The target is a helix-turn-helix transcriptional regulator from Lactobacillaceae.

Target sequence: MGISEKIKQCRKQKNLTQKDLADELHLSRKTISGWENGRGYPDIKSITQLSDIFGISVDDLLRDDNLLEHYADQDKRSLLANKIAQLHII

Starting antibody Fv, numbered sequentially along each chain: VH: EVKLVESGGGLVQPGGSLKLSCAASGITLSDYAMSWVRQTPEKRLEWVAYINRRGTVTYYPDTVKGRFTISRDNAKNSLYLQMSSLRSEDTAMYYCAREDVSDKDDNALDVWGAGTTVTVSS VL: DIQMTQSPSSLSASLGGKVTITCKASQDLDKELAWYQHKPGKGPRLLIQYGSTLAPDIPSRFTGSGSGRDYSFSISNLEPEDIAIYYCLQLLMPYTFGGGTQLEIK

Predicted starting complex, target first:
Amino acid sequence: MGISEKIKQCRKQKNLTQKDLADELHLSRKTISGWENGRGYPDIKSITQLSDIFGISVDDLLRDDNLLEHYADQDKRSLLANKIAQLHII
Amino acid sequence: EVKLVESGGGLVQPGGSLKLSCAASGITLSDYAMSWVRQTPEKRLEWVAYINRRGTVTYYPDTVKGRFTISRDNAKNSLYLQMSSLRSEDTAMYYCAREDVSDKDDNALDVWGAGTTVTVSS
Amino acid sequence: DIQMTQSPSSLSASLGGKVTITCKASQDLDKELAWYQHKPGKGPRLLIQYGSTLAPDIPSRFTGSGSGRDYSFSISNLEPEDIAIYYCLQLLMPYTFGGGTQLEIK
Repeated sequence: MGISEKIKQCRKQKNLTQKDLADELHLSRKTISGWENGRGYPDIKSITQLSDIFGISVDDLLRDDNLLEHYADQDKRSLLANKIAQLHII
Repeated sequence: EVKLVESGGGLVQPGGSLKLSCAASGITLSDYAMSWVRQTPEKRLEWVAYINRRGTVTYYPDTVKGRFTISRDNAKNSLYLQMSSLRSEDTAMYYCAREDVSDKDDNALDVWGAGTTVTVSS
Repeated sequence: DIQMTQSPSSLSASLGGKVTITCKASQDLDKELAWYQHKPGKGPRLLIQYGSTLAPDIPSRFTGSGSGRDYSFSISNLEPEDIAIYYCLQLLMPYTFGGGTQLEIK
């Protein structure tokens, strides 16, 4: 299940509207809508906040997603991969 | 009929405190985000506080941050604004207003009360 | 914070005429803008939401248009009941209003 569908399902399971989630993240509703419809990707700060809000690990949030491939270009790979590896140790 | 009724306004001295109330009828207030908006004597409208429908997130403009606290009691279908360290520039008509937060491409403060007057003067 | 510049600050027009009020934002609003009518002794009344969508029970002689940073609001077929102050409101947090437009009917 990709990140877009996971965000949508987890949000609905928590009985949150897109605006409710946006308020918790200090983002716009349209940003949340974009993530859920594949028109953008959460940054690392948003991923950790989503993990906290949904009560699931970062690993479970990112599992079976192309998000790591999206961040895998040379300019971003080492920073994101190091952060994800650090989170998985916990 | 959906109706919002503000109360608790009055005359206070600078540095004083006042708590405004907003009672809702004809709706379940817990379905809506809520805001307080004031109209100054110069007829400017200023948004002064927001609270999400669950009460977990609030926002304030810098002009009132640290002095005003928005809260809600969804069991009483009511919204509150605790104002402290009041200044003469806080003199205004204060309105409560609801906001529909459903998953559509529009949002607006769609239902307002008639307001309650706060006067900060010596 | 997003600054809203509303023009004009006041205007006067004849019954049956048409007026146009503008709001310019300091940033792209992506149509997150509403228009309100405010009369003494009442709360503001929502007229237009999302830049151009007519609010429930509002006559179609009220119209809104625009996108990005530039928005317009028009009243056609002016009636005596339209004497009021009109405001735009942008709805990207923190919310900010335009300075208002006093409409008079001569």

Every structure here, and every gain, loss or tie in binding, is computed rather than measured.

Would heavy-chain p.Asn52Met + p.Val57Thr + p.Tyr59Phe with light-chain p.Pro94Tyr count as affinity maturation?

Prediction: Yes, affinity improves. In CDR-H2, Asn52 touches only the target's Asp23, while the longer Met52 also lies against Asp20 and Glu24. Thr57 trades valine's packing for a hydrogen bond to Glu24, and Phe59 loses its hydrogen bond to His26 but packs against it and Asp23. In CDR-L3, where proline had no steady contact, Tyr94 hydrogen-bonds to Asp23 and rests on His26. Broader coverage of this patch probably helps, though no single substitution can take the credit. This candidate becomes the working design.

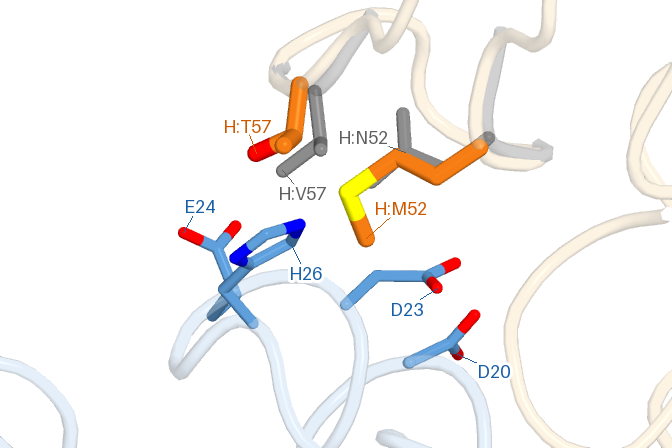
Heavy-chain p.Asn52Met + p.Val57Thr near Asp20, Asp23, Glu24 and His26, with old side chains gray, new ones orange and target residues blue. Only one of the repeated predictions is pictured each time, with dashes for its possible hydrogen bonds; the discussion ignores those that don't recur across predictions.

Does heavy-chain p.Phe59Tyr with light-chain p.Asp30Gln disrupt association with the target?

Prediction: No, association is promoted. The restored hydroxyl lets Tyr59 hydrogen-bond to the backbone of the target's Asp23 while still packing on His26. In CDR-L1, Gln30 stays against the target's Lys30 but gives up aspartate's salt bridge and backbone hydrogen bond. The tyrosine's new bond may outweigh those losses. Both substitutions join the working design.

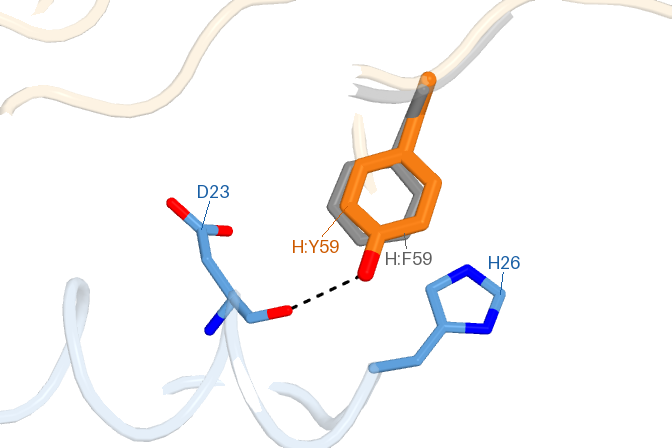
Heavy-chain p.Phe59Tyr beside the target's Asp23 and His26.

Is heavy-chain p.Tyr50Asp with light-chain p.Tyr50Arg neutral for binding?

Prediction: No, it is severely detrimental. The heavy-chain tyrosine hydrogen-bonds to the target's Asp23, and the light-chain one to Lys30. The candidate cannot be placed reliably on the target, perhaps because each replacement faces a like charge.

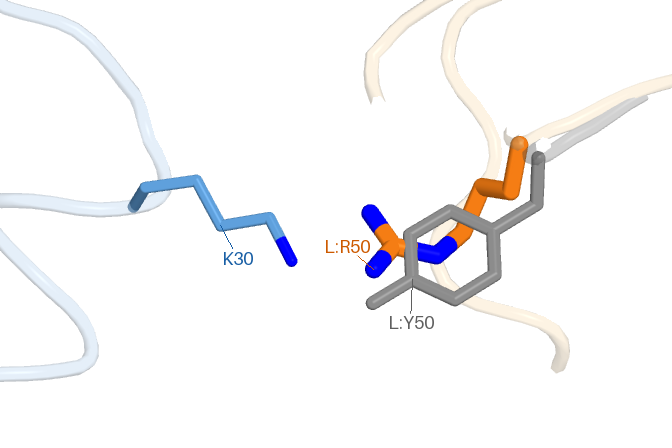
Light-chain p.Tyr50Arg near the target's Lys30, overlaid on the earlier pose.

Would heavy-chain p.Met52Arg + p.Arg54Leu mature affinity?

Prediction: No, affinity erodes sharply, and no dependable pose emerges. Arginine might seem suited to the acidic target residues around Met52, but it may fit poorly there. Leucine, meanwhile, has no side-chain donor to replace Arg54's hydrogen bond to the backbone of the target's Asn15.

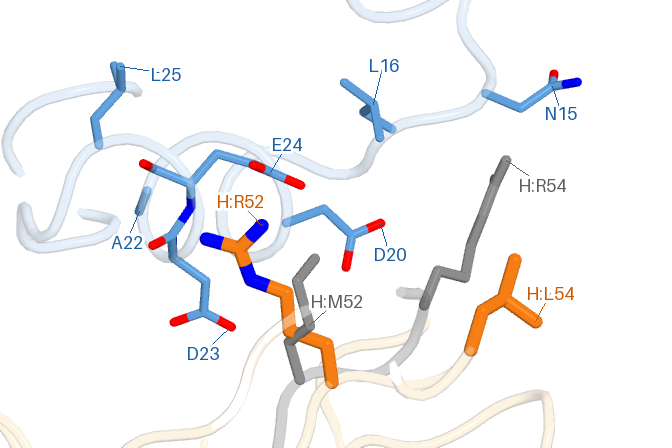
Heavy-chain p.Met52Arg + p.Arg54Leu near the target's Asn15, Asp20, Asp23 and Glu24, overlaid on the earlier pose.

Does heavy-chain p.Tyr50Trp + p.Arg53Thr with light-chain p.Glu32Tyr + p.Tyr94Asp disrupt association?

Prediction: Yes, badly, leaving the binding mode uncertain. Arg53 and Glu32 form salt bridges with the target's Asp20 and Lys30, respectively, which neutral replacements cannot keep. Both substituted tyrosines hydrogen-bond to Asp23, which could also repel the incoming Asp94.

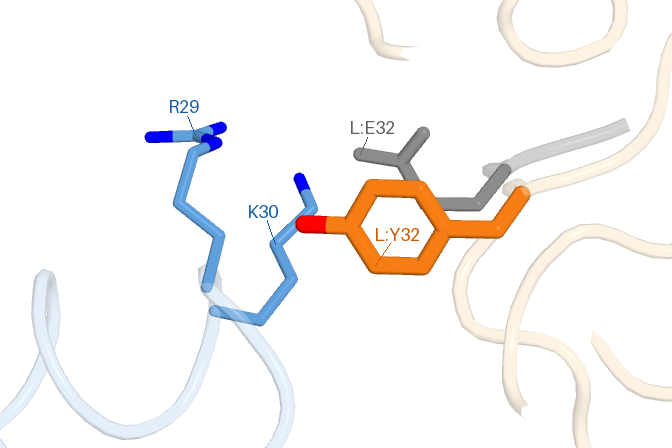
Light-chain p.Glu32Tyr near the target's Arg29 and Lys30, overlaid on the earlier pose.

Is heavy-chain p.Arg54Ser + p.Tyr59Glu with light-chain p.Glu32Arg + p.Tyr50Arg a neutral change?

Prediction: No, it is very harmful, and the model finds no convincing arrangement. Two partners of the target's Lys30 become positive and probably repel it. On the heavy chain, an acid replaces the ring against His26, and serine may be too short to reach Asn15.

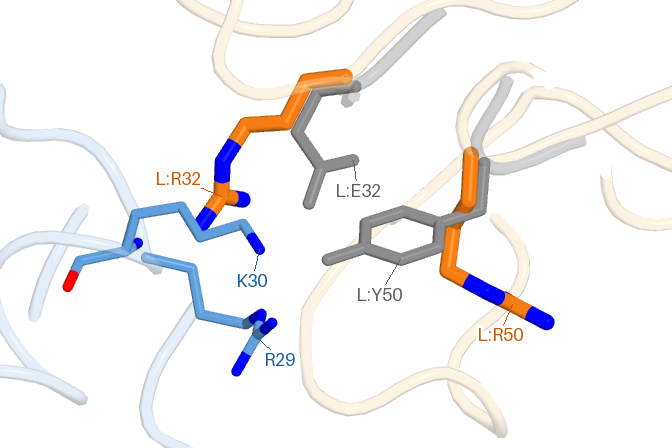
Light-chain p.Glu32Arg + p.Tyr50Arg near the target's Arg29 and Lys30, overlaid on the earlier pose.

Would heavy-chain p.Tyr50Arg + p.Val101Ile be an affinity-maturing step?

Prediction: No, affinity falls steeply, with no trustworthy complex to inspect. Arginine could in principle pair with the target's Asp23, but it lacks tyrosine's flat ring. In CDR-H3, Val101 packs on Lys19 and bonds through its backbone to Thr17, an arrangement that a larger side chain might crowd.

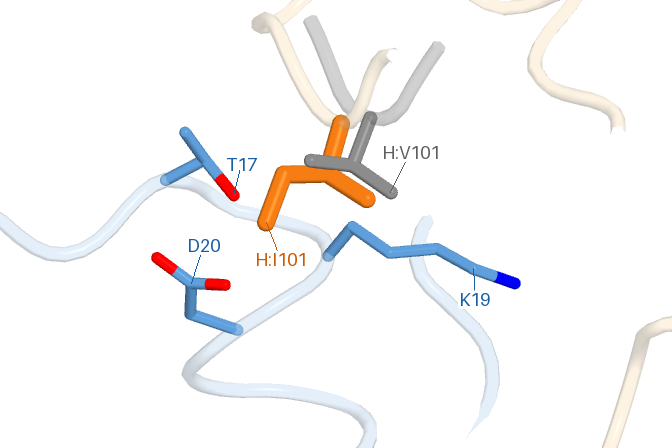
Heavy-chain p.Val101Ile near the target's Thr17, Lys19 and Asp20.

Does heavy-chain p.Tyr50Asn + p.Asp103Gln + p.Lys104Phe with light-chain p.Tyr50Phe interfere with association?

Prediction: Yes, severely, and the placement is unresolved. Glutamine lacks the charge for Asp103's salt bridge with the target's Arg11, and light-chain Phe50 lacks the hydroxyl that bonds to Lys30. Asn50 may fall short of Asp23. Lys104 bonds to Arg29 through its backbone, so that substitution is harder to interpret.

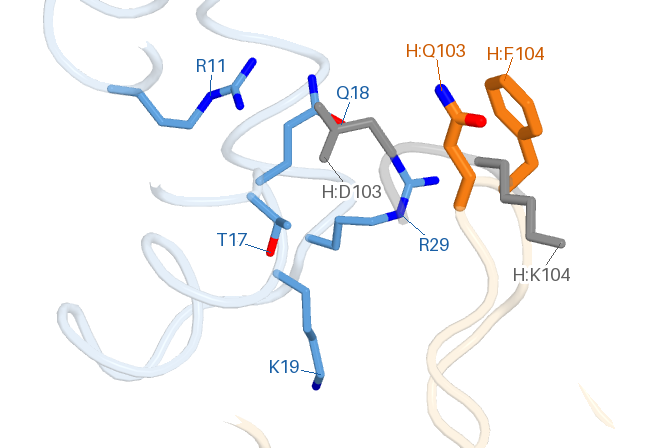
Heavy-chain p.Asp103Gln + p.Lys104Phe near the target's Arg11, Thr17, Gln18, Lys19 and Arg29.

Is heavy-chain p.Tyr50Phe + p.Thr57Arg neutral as far as binding goes?

Prediction: No, it is strongly detrimental and yields no credible pose. Phenylalanine keeps the ring but cannot hydrogen-bond to the target's Asp23. That suggests the hydroxyl matters, although Thr57, which now only grazes Asp23 and Glu24, also becomes much bulkier.

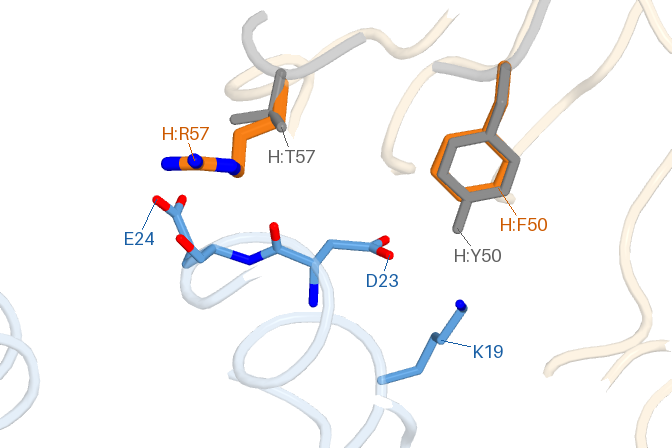
Heavy-chain p.Tyr50Phe + p.Thr57Arg near the target's Lys19, Asp23 and Glu24, overlaid on the earlier pose.

Would heavy-chain p.Arg54Gly with light-chain p.Leu92Met improve affinity?

Prediction: No, affinity drops a long way, and the docking is unreliable. Glycine removes the side chain at the target's Asn15 and may loosen CDR-H2. Methionine is more flexible than Leu92 and may sit less snugly against Ser28 and Lys30.

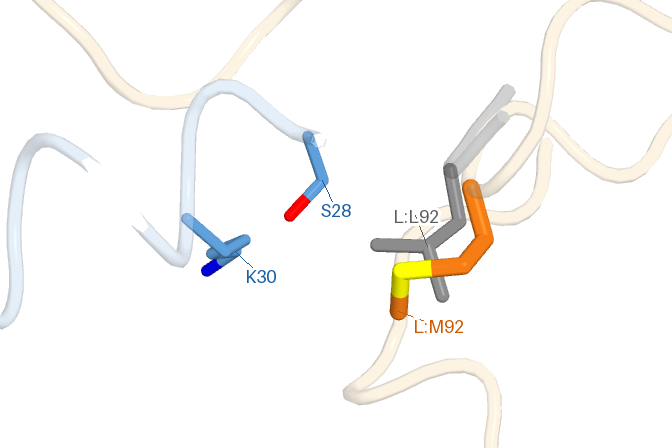
Light-chain p.Leu92Met near the target's Ser28 and Lys30, overlaid on the earlier pose.

Does heavy-chain p.Tyr50Asn + p.Tyr59Thr disrupt association?

Prediction: Yes, profoundly, and the antibody finds no clear placement. Both replacements can form hydrogen bonds, but they probably lack the reach and surface that the tyrosines bring to the target's Asp23 and His26.

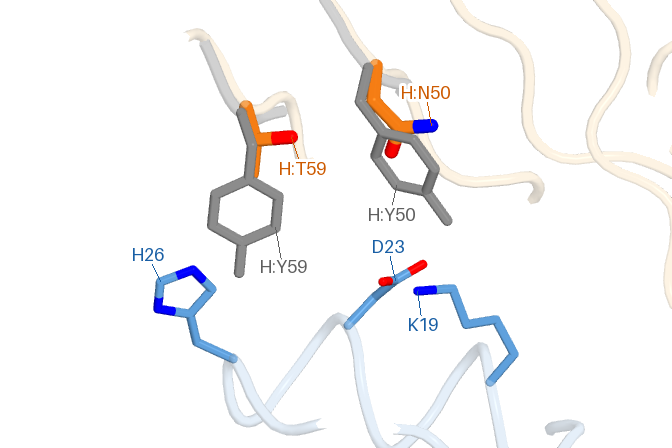
Heavy-chain p.Tyr50Asn + p.Tyr59Thr near the target's Lys19, Asp23 and His26, overlaid on the earlier pose.

Is heavy-chain p.Thr57Ile + p.Tyr59Arg + p.Asp105Glu with light-chain p.Gln30Asn a neutral change?

Prediction: No, it does major damage, and the pose is left in doubt. Losing Tyr59's ring against the target's His26 is a plausible cause. The other substitutions are milder: Ile57 enlarges a marginal contact residue, Glu105 lengthens the acid that bridges Arg29 and Lys30, and Asn30 shortens an amide resting on Lys30.

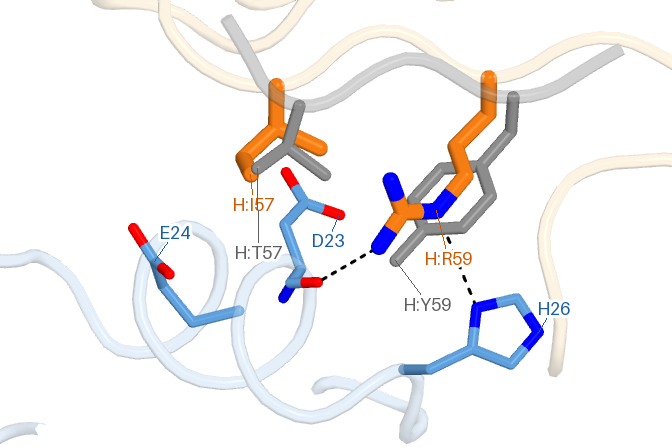
Heavy-chain p.Thr57Ile + p.Tyr59Arg near the target's Asp23, Glu24 and His26.

Would heavy-chain p.Tyr59Trp + p.Asp103Ser count as affinity maturation?

Prediction: No, affinity erodes greatly. Trp59 still packs on the target's His26 but loses the bond to Asp23's backbone. Ser103 keeps none of aspartate's contacts with Arg11, Thr17 and Gln18. Heavy-chain Val101 and light-chain Tyr50 also lose their holds, and new bonds from heavy-chain Tyr50 and Glu99 to Lys19 apparently cannot compensate.

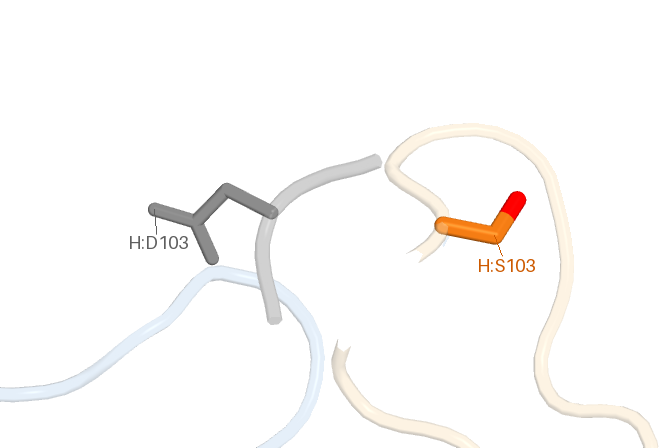
Heavy-chain p.Asp103Ser, with the old binder overlaid on the new pose and no target residue close enough to draw.

Does heavy-chain p.Arg54Lys + p.Asp105Asn disrupt association?

Prediction: No, association is essentially unaffected. Lys54 keeps the bond to the backbone of the target's Asn15 and adds one to that of Lys14. Asn105 replaces the salt bridges to Arg29 and Lys30 with hydrogen bonds. The same partners stay engaged, which may explain the tie, and the working design is unchanged.

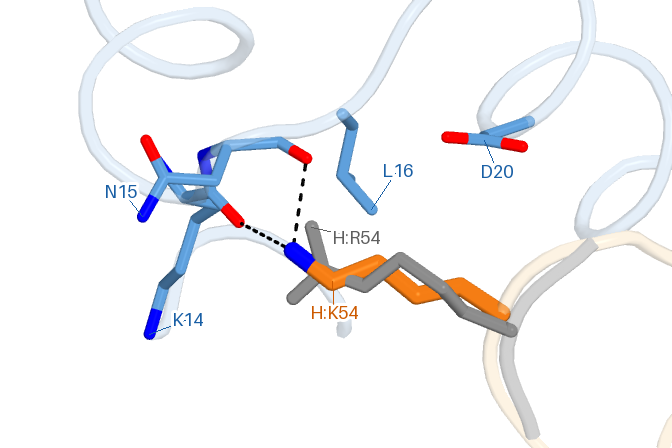
Heavy-chain p.Arg54Lys near the target's Lys14, Asn15, Leu16 and Asp20.

Is heavy-chain p.Met52Ile + p.Ser102Thr + p.Lys104Asp with light-chain p.Tyr50Ala neutral for binding?

Prediction: No, it is highly detrimental. Branched Ile52 touches only the target's Asp23, giving up Asp20 and Glu24, and Ala50 loses the bond to Lys30. Thr102, like serine, merely brushes Arg29. Asp104 leaves Arg29 to hydrogen-bond with Gln18, Ser33 and Asn37, but heavy-chain bonds to Asn15 and Thr17 disappear, as does Asp105's salt bridge to Arg29. The losses seem to dominate.

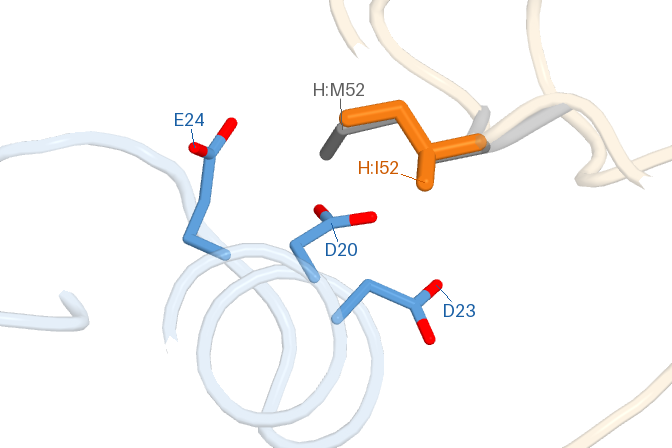
Heavy-chain p.Met52Ile near the target's Asp20, Asp23 and Glu24.

The best design overall is the second candidate, which differs from the start by heavy-chain p.Asn52Met + p.Val57Thr and light-chain p.Asp30Gln + p.Pro94Tyr. It is predicted to bind far better, with moderate confidence in the modelled interface.

Final sequence: VH: EVKLVESGGGLVQPGGSLKLSCAASGITLSDYAMSWVRQTPEKRLEWVAYIMRRGTTTYYPDTVKGRFTISRDNAKNSLYLQMSSLRSEDTAMYYCAREDVSDKDDNALDVWGAGTTVTVSS VL: DIQMTQSPSSLSASLGGKVTITCKASQDLQKELAWYQHKPGKGPRLLIQYGSTLAPDIPSRFTGSGSGRDYSFSISNLEPEDIAIYYCLQLLMYYTFGGGTQLEIK

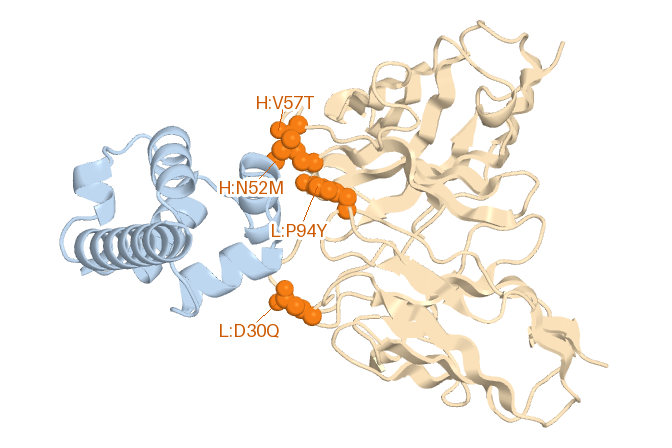
The final complex, with the target pale blue, the binder pale orange and side chains that differ from the start as orange spheres.

Around the target's Asp23 and His26, the predictions favor side chains offering both a ring and a hydroxyl: tyrosines at heavy-chain 50 and 59 and light-chain 94. Flexible heavy-chain Met52 spans Asp20, Asp23 and Glu24, while heavy-chain Arg53 pairs with Asp20. Heavy-chain 54 appears to need a long, positive donor, arginine or lysine, for Asn15's backbone.

On the target's basic side, they favor heavy-chain Asp103 at Arg11, heavy-chain Val101 against Lys19, and light-chain Glu32, Tyr50 and Leu92 around Lys30. Neutral amides seem acceptable at light-chain 30 (glutamine) and heavy-chain 105 (asparagine). The predictions discourage replacing the interface tyrosines, facing like charges or adding arginines simply because the target's surface is acidic. Every candidate combines substitutions, so each of these position-level preferences remains an inference.